User: What surface does this 63-residue minibinder cover? Its target is an RNA polymerase sigma-70 ECF-like HTH domain-containing protein from Xanthomonadales.

Target: MSGQDTAITEVTVLLAAAHAGDPGAWDRIYARLYRDFHRIAQAQVRRYGDRAFSPTSLVSEAWLRLAGSAAAASNRQHLTALLARAMRYALLDEARQRLADKRGGRDAAGALEDAAGVASPLTQLLALDQALDRLTALDARLGRVVELRYFGGCGEEEIARLHAVDVRTVRRDWRRARAFLLRQLGDTDLAI

Starting binder: SEEDEERVRRFLKSLGERISRKAERIIEEARRRGISLEAVEEAIRRLLDEARAKIDIFFFLLR

Computed backbone of the complex, before any changes:
Amino acid sequence: MSGQDTAITEVTVLLAAAHAGDPGAWDRIYARLYRDFHRIAQAQVRRYGDRAFSPTSLVSEAWLRLAGSAAAASNRQHLTALLARAMRYALLDEARQRLADKRGGRDAAGALEDAAGVASPLTQLLALDQALDRLTALDARLGRVVELRYFGGCGEEEIARLHAVDVRTVRRDWRRARAFLLRQLGDTDLAI
Amino acid sequence: SEEDEERVRRFLKSLGERISRKAERIIEEARRRGISLEAVEEAIRRLLDEARAKIDIFFFLLR
Repeated sequence: MSGQDTAITEVTVLLAAAHAGDPGAWDRIYARLYRDFHRIAQAQVRRYGDRAFSPTSLVSEAWLRLAGSAAAASNRQHLTALLARAMRYALLDEARQRLADKRGGRDAAGALEDAAGVASPLTQLLALDQALDRLTALDARLGRVVELRYFGGCGEEEIARLHAVDVRTVRRDWRRARAFLLRQLGDTDLAI
Repeated sequence: SEEDEERVRRFLKSLGERISRKAERIIEEARRRGISLEAVEEAIRRLLDEARAKIDIFFFLLR
């Protein structure tokens, strides 16, 4: 029995215990997966980070942000995808905070952007997050398909196994989710 | 697919129209206020950054 197979089974059992209200289950999940989380955080800090986060501090911040959302996780891969998303948004929030501090000084280019309705790239990522929240409120399974695919990097067959549905159902769900998100993001563009 | 190709065409047409309108607003406002060409260049670069972010999300959704 490989250590990876044992760890996967253990995390699934711990997730079930956490969902049943076992008070120590989340701490044990964190301890079991910390090495994997740290590797993901290292990659994101190298790619997107500045000096605001170390990999260790990014894991900690992401775990805190994940708190209530972790209850939606059904397996190790789903939990890891949710954590990777939380890490990304922690990095984006830091970037947004620094942009807000600079806008206190207001430059001539900023005045032109305001007059023309130019939005920052961070606005598009936040609009995607808001659209995902709306989608999840309408249909939680569609929201989970997008979470697993966009943030978790899961393929259709893996999602079908995780959701215990036919792969054709996942493809239909993805097409429906995609159509919703494209419409929501298009409406956001028109607001400016 | 043919449906996806049509989605791409509509997206790019709409994006191009929005970029053009915003660029013209930048130029008009700069002329009105006497704002430097360097600030115009920076504002145009930020407009293109916005467009890139939209492209990145749009094509992710097509995959």

Reply: Its two helices cover a largely nonpolar stretch of the target from Ala108 to Gln124, and a patch including Tyr150, Leu182 and Asp189. All structures and binding outcomes here are predictions, with no measurements behind them. Each mutant is compared with the template, the best binder so far.

User: Binder Glu29, in the first helix, rests against target Leu112 and Ala115. Does glutamate 29 to alanine raise, lower or preserve binding?

Reply: It raises predicted binding, and the mutant becomes the template. Alanine only grazes those residues, so the benefit may come from removing a charge from a nonpolar surface.

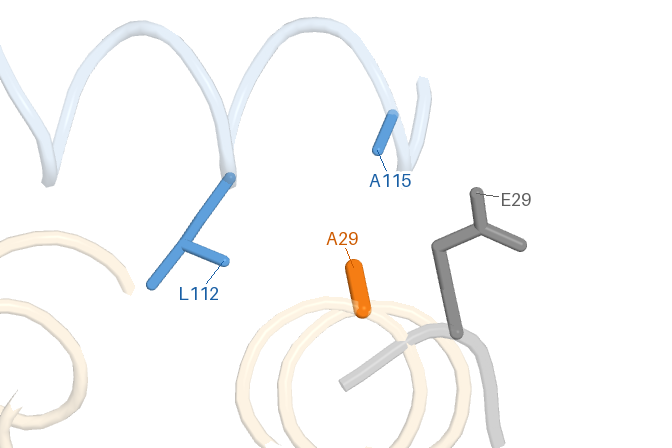
Glutamate 29 to alanine, with the old side chain gray, the new one orange, and target Leu112 and Ala115 blue. Here and below, any dashes link polar atoms that lie close in one sampled model; the text counts only contacts that most of the models share.

User: Binder Asp56, in the second helix, touches target Arg47. Is aspartate 56 to glutamate a gain, a loss or neutral?

Reply: Neutral in the prediction, so the template stays. The longer acid still meets Arg47, and its reach apparently adds little.

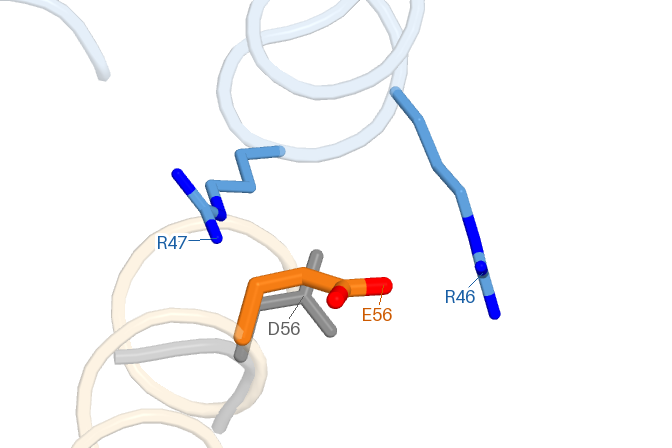
Aspartate 56 to glutamate, with target Arg46 and Arg47.

User: Binder Lys54 lies against target Gln124 and Leu190 and hydrogen-bonds to the Asp189 backbone. Does lysine 54 to valine make a stronger partner?

Reply: No, a far weaker one is predicted, with no reliable placement on the target. Valine's side chain cannot donate that hydrogen bond, which may be an important anchor.

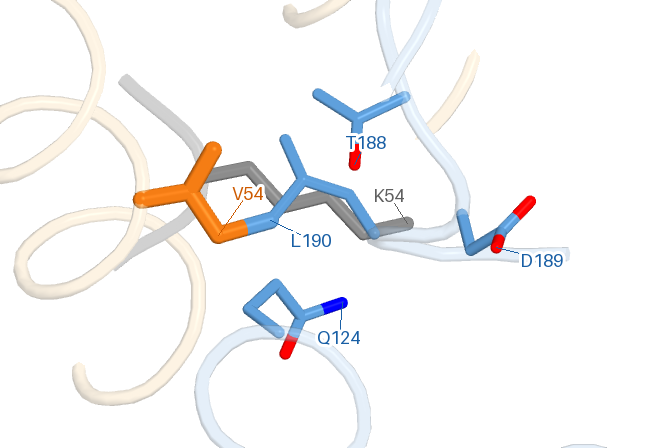
Lysine 54 to valine, with target Gln124, Asp189 and Leu190.

User: In the first helix, binder Arg18 forms a salt bridge and hydrogen bond with target Asp189, while binder Arg25 hydrogen-bonds to the target's Ala116 backbone. How do arginine 18 to glutamate and arginine 25 to glutamate together alter recognition?

Reply: Predicted recognition improves, and both enter the template. Glu18 only brushes target Ile192, while Glu25 still lies against Ala116. Losing polar bonds does not explain a gain, and neither mutation can be credited alone.

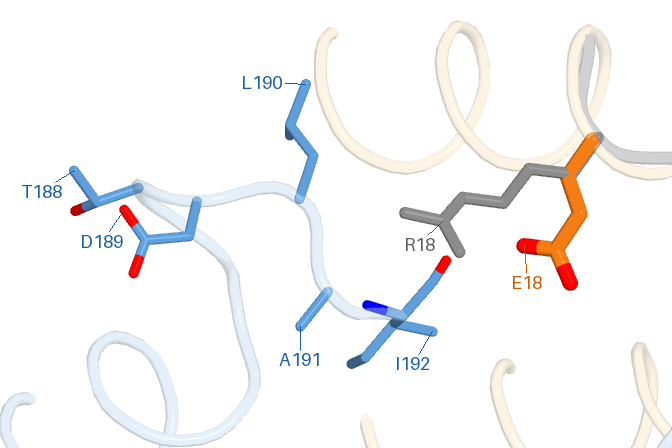
Arginine 18 to glutamate, with target Asp189 and Ile192.

User: Binder Ala39, early in the second helix, sits against target Ala108 and Ala109. What does alanine 39 to arginine do to binding?

Reply: It lowers predicted binding. Arginine keeps both contacts, but binder Ile57 loses touch with target Tyr48. A long, charged residue may fit this nonpolar spot poorly and shift the helix.

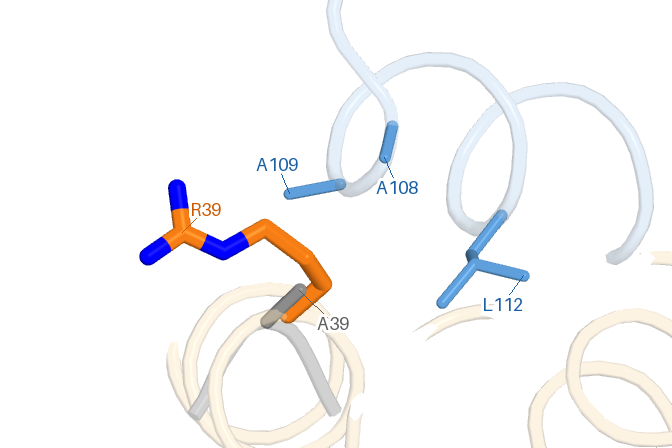
Alanine 39 to arginine, with target Ala108, Ala109 and Leu112.

User: Binder Arg31 has no consistent target contact. Is arginine 31 to glutamate a gain, a loss or neutral?

Reply: Neutral, as modelled, so it is not kept. Glutamate finds no partner either, which probably explains why reversing the charge is tolerated.

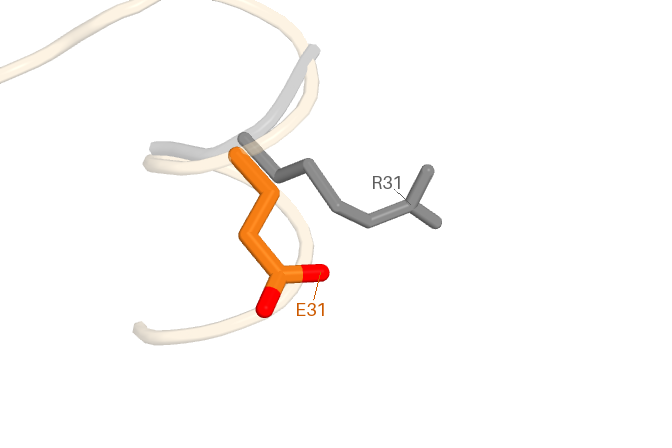
Arginine 31 to glutamate, with no target residue near enough to draw.

User: Binder Ala39 touches target Ala108 and Ala109, and binder Ala53 touches target Pro121 and Gln124. Do alanine 39 to serine and alanine 53 to arginine make a stronger partner?

Reply: No, a weaker one is expected. Arg53 adds a hydrogen bond to Gln124, but Ser39 loses Ala109 and binder Lys54 loses Gln124, among other shifts. Either mutation could be disturbing a close fit.

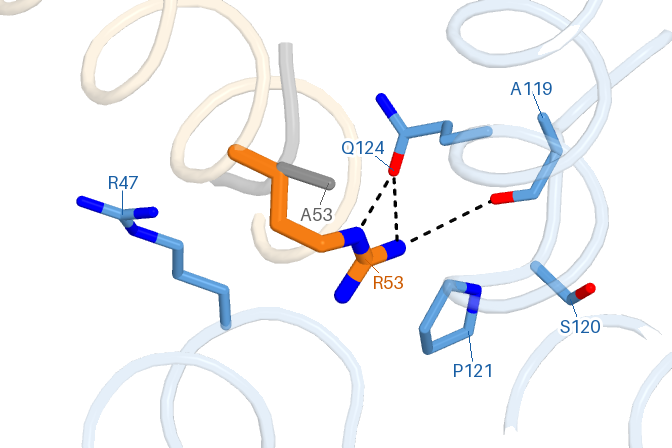
Alanine 53 to arginine, with target Pro121 and Gln124.

User: Back at binder Asp56, beside target Arg47, how does aspartate 56 to glutamine alter recognition?

Reply: Predicted recognition is essentially unchanged, and aspartate stays. Glutamine also touches Arg47, suggesting that this contact needs no negative charge.

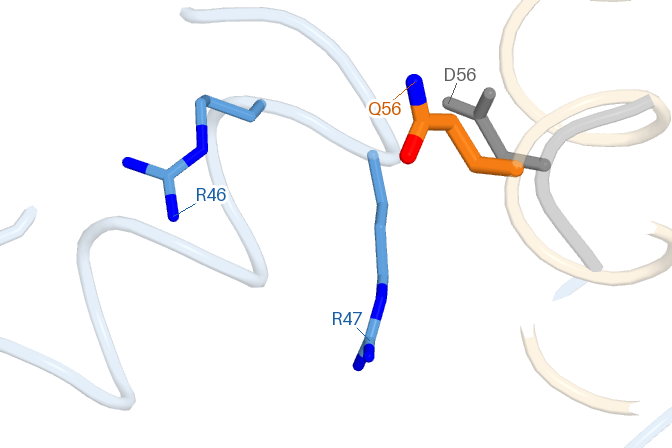
Aspartate 56 to glutamine, with target Arg46 and Arg47.

User: Binder Ala43, in the second helix, nestles against target Leu112. Does alanine 43 to asparagine raise, lower or preserve binding?

Reply: It lowers predicted binding sharply, leaving no trustworthy bound arrangement. A larger, polar side chain probably cannot fit against the leucine and satisfy its hydrogen bonds.

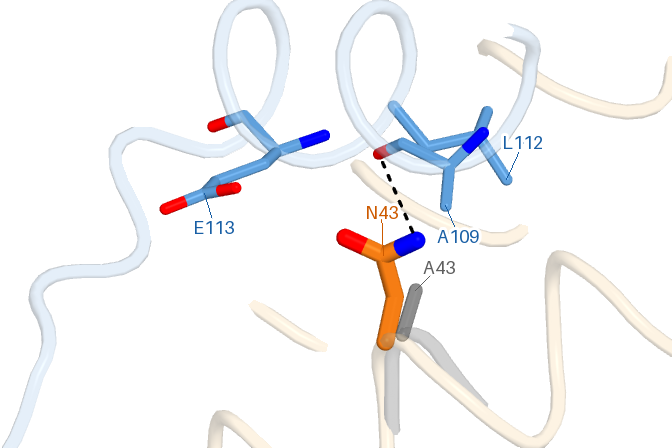
Alanine 43 to asparagine, with target Ala109, Leu112 and Glu113.

User: One turn along, binder Leu47 meets target Val118. How would you label leucine 47 to serine?

Reply: A predicted loss. Serine still reaches Val118, but binder Lys22 loses its packing against target Gly117. Leucine's larger hydrophobic surface likely supports this target loop better.

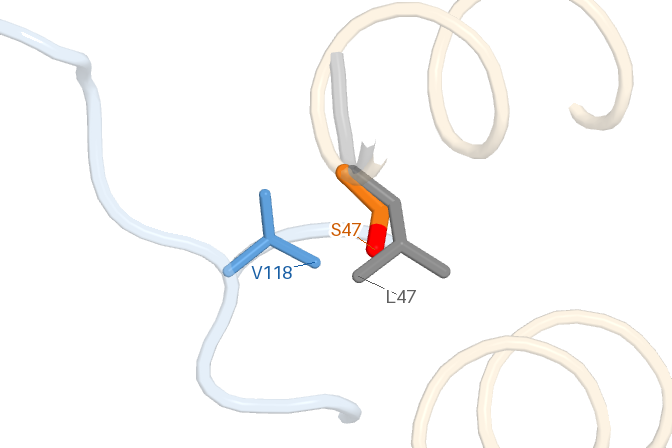
Leucine 47 to serine, with target Val118.

User: Binder Arg7, early in the first helix, leans on target Leu182. Does arginine 7 to lysine make a stronger partner?

Reply: No, an equivalent one is predicted, so arginine stays. Lysine only skims Leu182, suggesting that close packing from this position matters little.

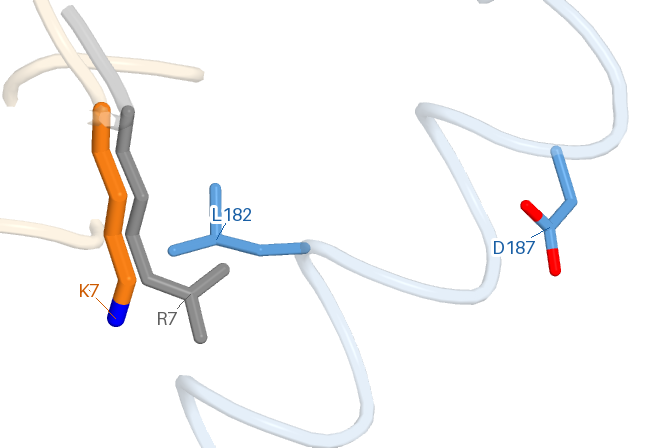
Arginine 7 to lysine, with target Leu182 and Asp187.

User: Binder Arg46, in the second helix, touches target Glu113 and lies near target Arg51. How does arginine 46 to serine alter recognition?

Reply: Modelled recognition improves, and this mutant becomes the template. Serine keeps the Glu113 contact and adds a hydrogen bond to it. Relief of repulsion from Arg51 may also help.

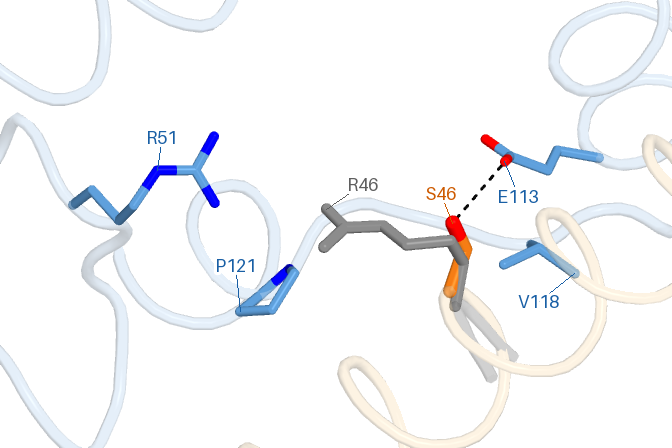
Arginine 46 to serine, with target Arg51 and Glu113.

User: Binder Asp4 grazes target Arg178, and binder Lys54 still meets target Gln124, Leu190 and the Asp189 backbone. What do aspartate 4 to tryptophan and lysine 54 to phenylalanine do to binding?

Reply: They lower predicted binding greatly. Trp4 has no stable contact, while Phe54 touches all three of lysine's partners without the hydrogen bond. As with valine, that missing bond is a plausible cause, though tryptophan may contribute.

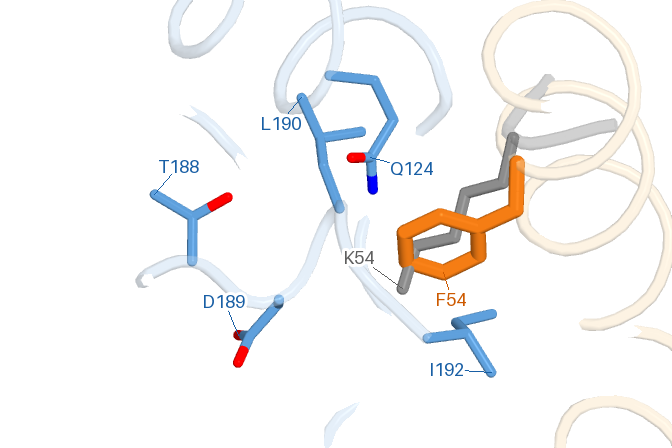
Lysine 54 to phenylalanine, with target Gln124, Asp189 and Leu190.

User: Binder Phe60, near the C-terminus, lies against target Arg149, Tyr150 and Trp174. Is phenylalanine 60 to leucine a gain, a loss or neutral?

Reply: A large predicted loss. Of those three, leucine keeps only Tyr150. The broad aromatic ring seems to span the patch in a way this smaller hydrophobic residue cannot.

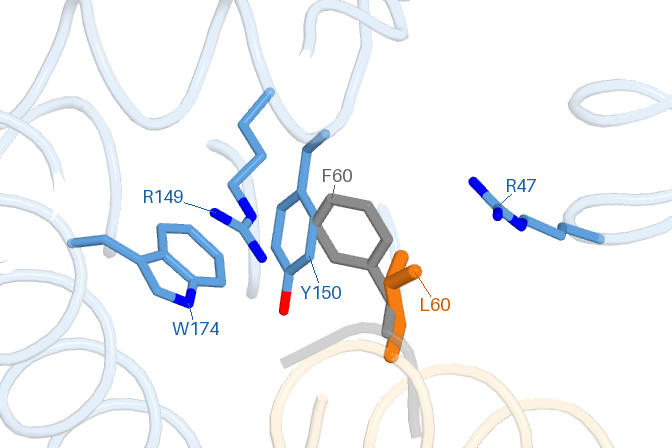
Phenylalanine 60 to leucine, with target Arg149, Tyr150 and Trp174.

User: Binder Phe11, in the first helix, lightly touches target Leu190, Ala191 and Ile192. Does phenylalanine 11 to valine make a stronger partner?

Reply: No, a comparable one is expected, and the template stands. Valine gives up those glancing contacts, so they probably contribute little.

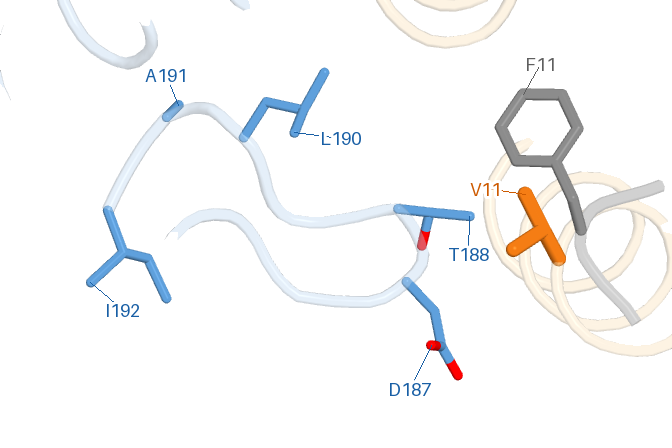
Phenylalanine 11 to valine, with target Leu190, Ala191 and Ile192.

User: Binder Phe11 skims that target tail, and binder Arg52 skims target Arg46 and Arg47. How do phenylalanine 11 to isoleucine and arginine 52 to threonine alter recognition?

Reply: Predicted recognition worsens greatly. Ile11 brushes target Leu190, Thr52 has no lasting contact, and binder Asp56 loses target Arg47. Since valine is tolerated at 11, suspicion falls on threonine, a poor helix former, but no mutant isolates it.

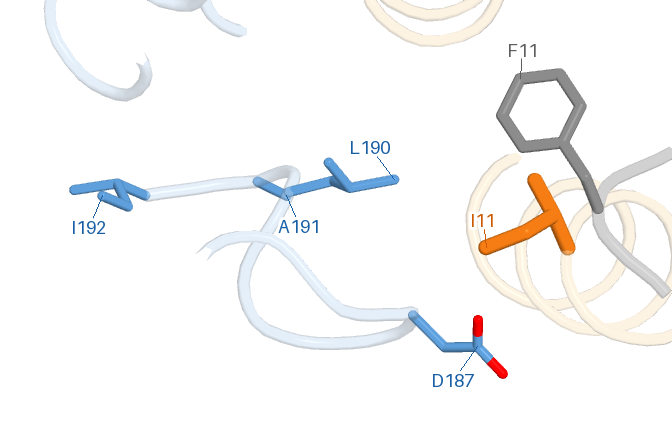
Phenylalanine 11 to isoleucine, with target Leu190, Ala191 and Ile192.

User: Binder Glu25 rests on target Ala116. Does glutamate 25 to aspartate raise, lower or preserve binding?

Reply: It preserves predicted binding, and glutamate stays. The shorter acid still reaches Ala116, so its exact length seems unimportant.

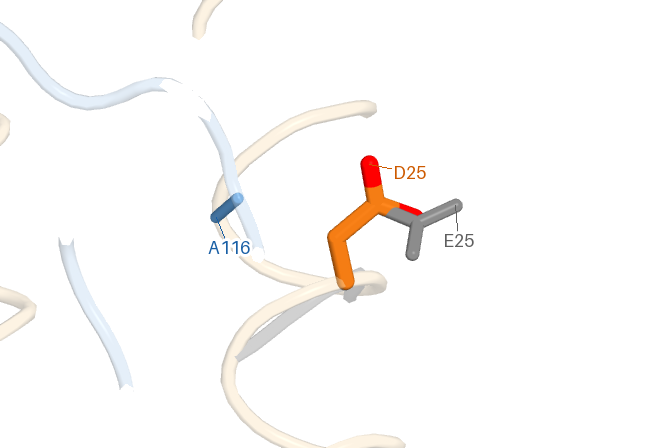
Glutamate 25 to aspartate, with target Ala116.

User: Which design is best overall?

Reply: The template combining glutamate 29 to alanine, arginine 18 to glutamate, arginine 25 to glutamate and arginine 46 to serine. It is predicted to be far better than the starting binder, with a confidently modelled interface.

Final binder: SEEDEERVRRFLKSLGEEISRKAEEIIEAARRRGISLEAVEEAIRSLLDEARAKIDIFFFLLR

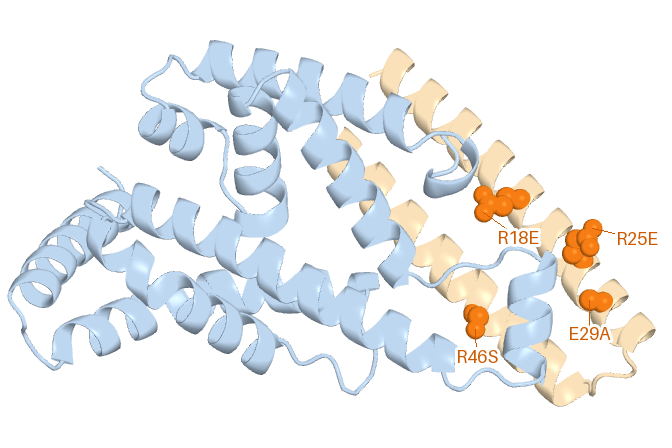
The final complex, with the target pale blue, the binder pale orange and side chains that differ from the start as orange spheres.

User: What does this target want from a binder?

Reply: The predictions favor a close fit along the binder's second helix. That means small Ala39 and Ala43 against target Ala108, Ala109 and Leu112, hydrophobic Leu47 on target Val118, Lys54 hydrogen-bonding to the target's Asp189 backbone, and aromatic Phe60 across target Arg149, Tyr150 and Trp174. Binder Ile26, Ile57, Phe58 and Leu61 add nonpolar contacts, though no mutant tests them.

They also favor alanine at binder position 29, a small hydrogen-bonding residue at 46, and glutamates at 18 and 25 as a pair. Positions 7, 11, 31 and 56 tolerate the single mutations tried. They disfavor larger polar residues at 39 and 43, a small polar one at 47, a positive charge at 46, and losing the amine at 54 or the ring at 60.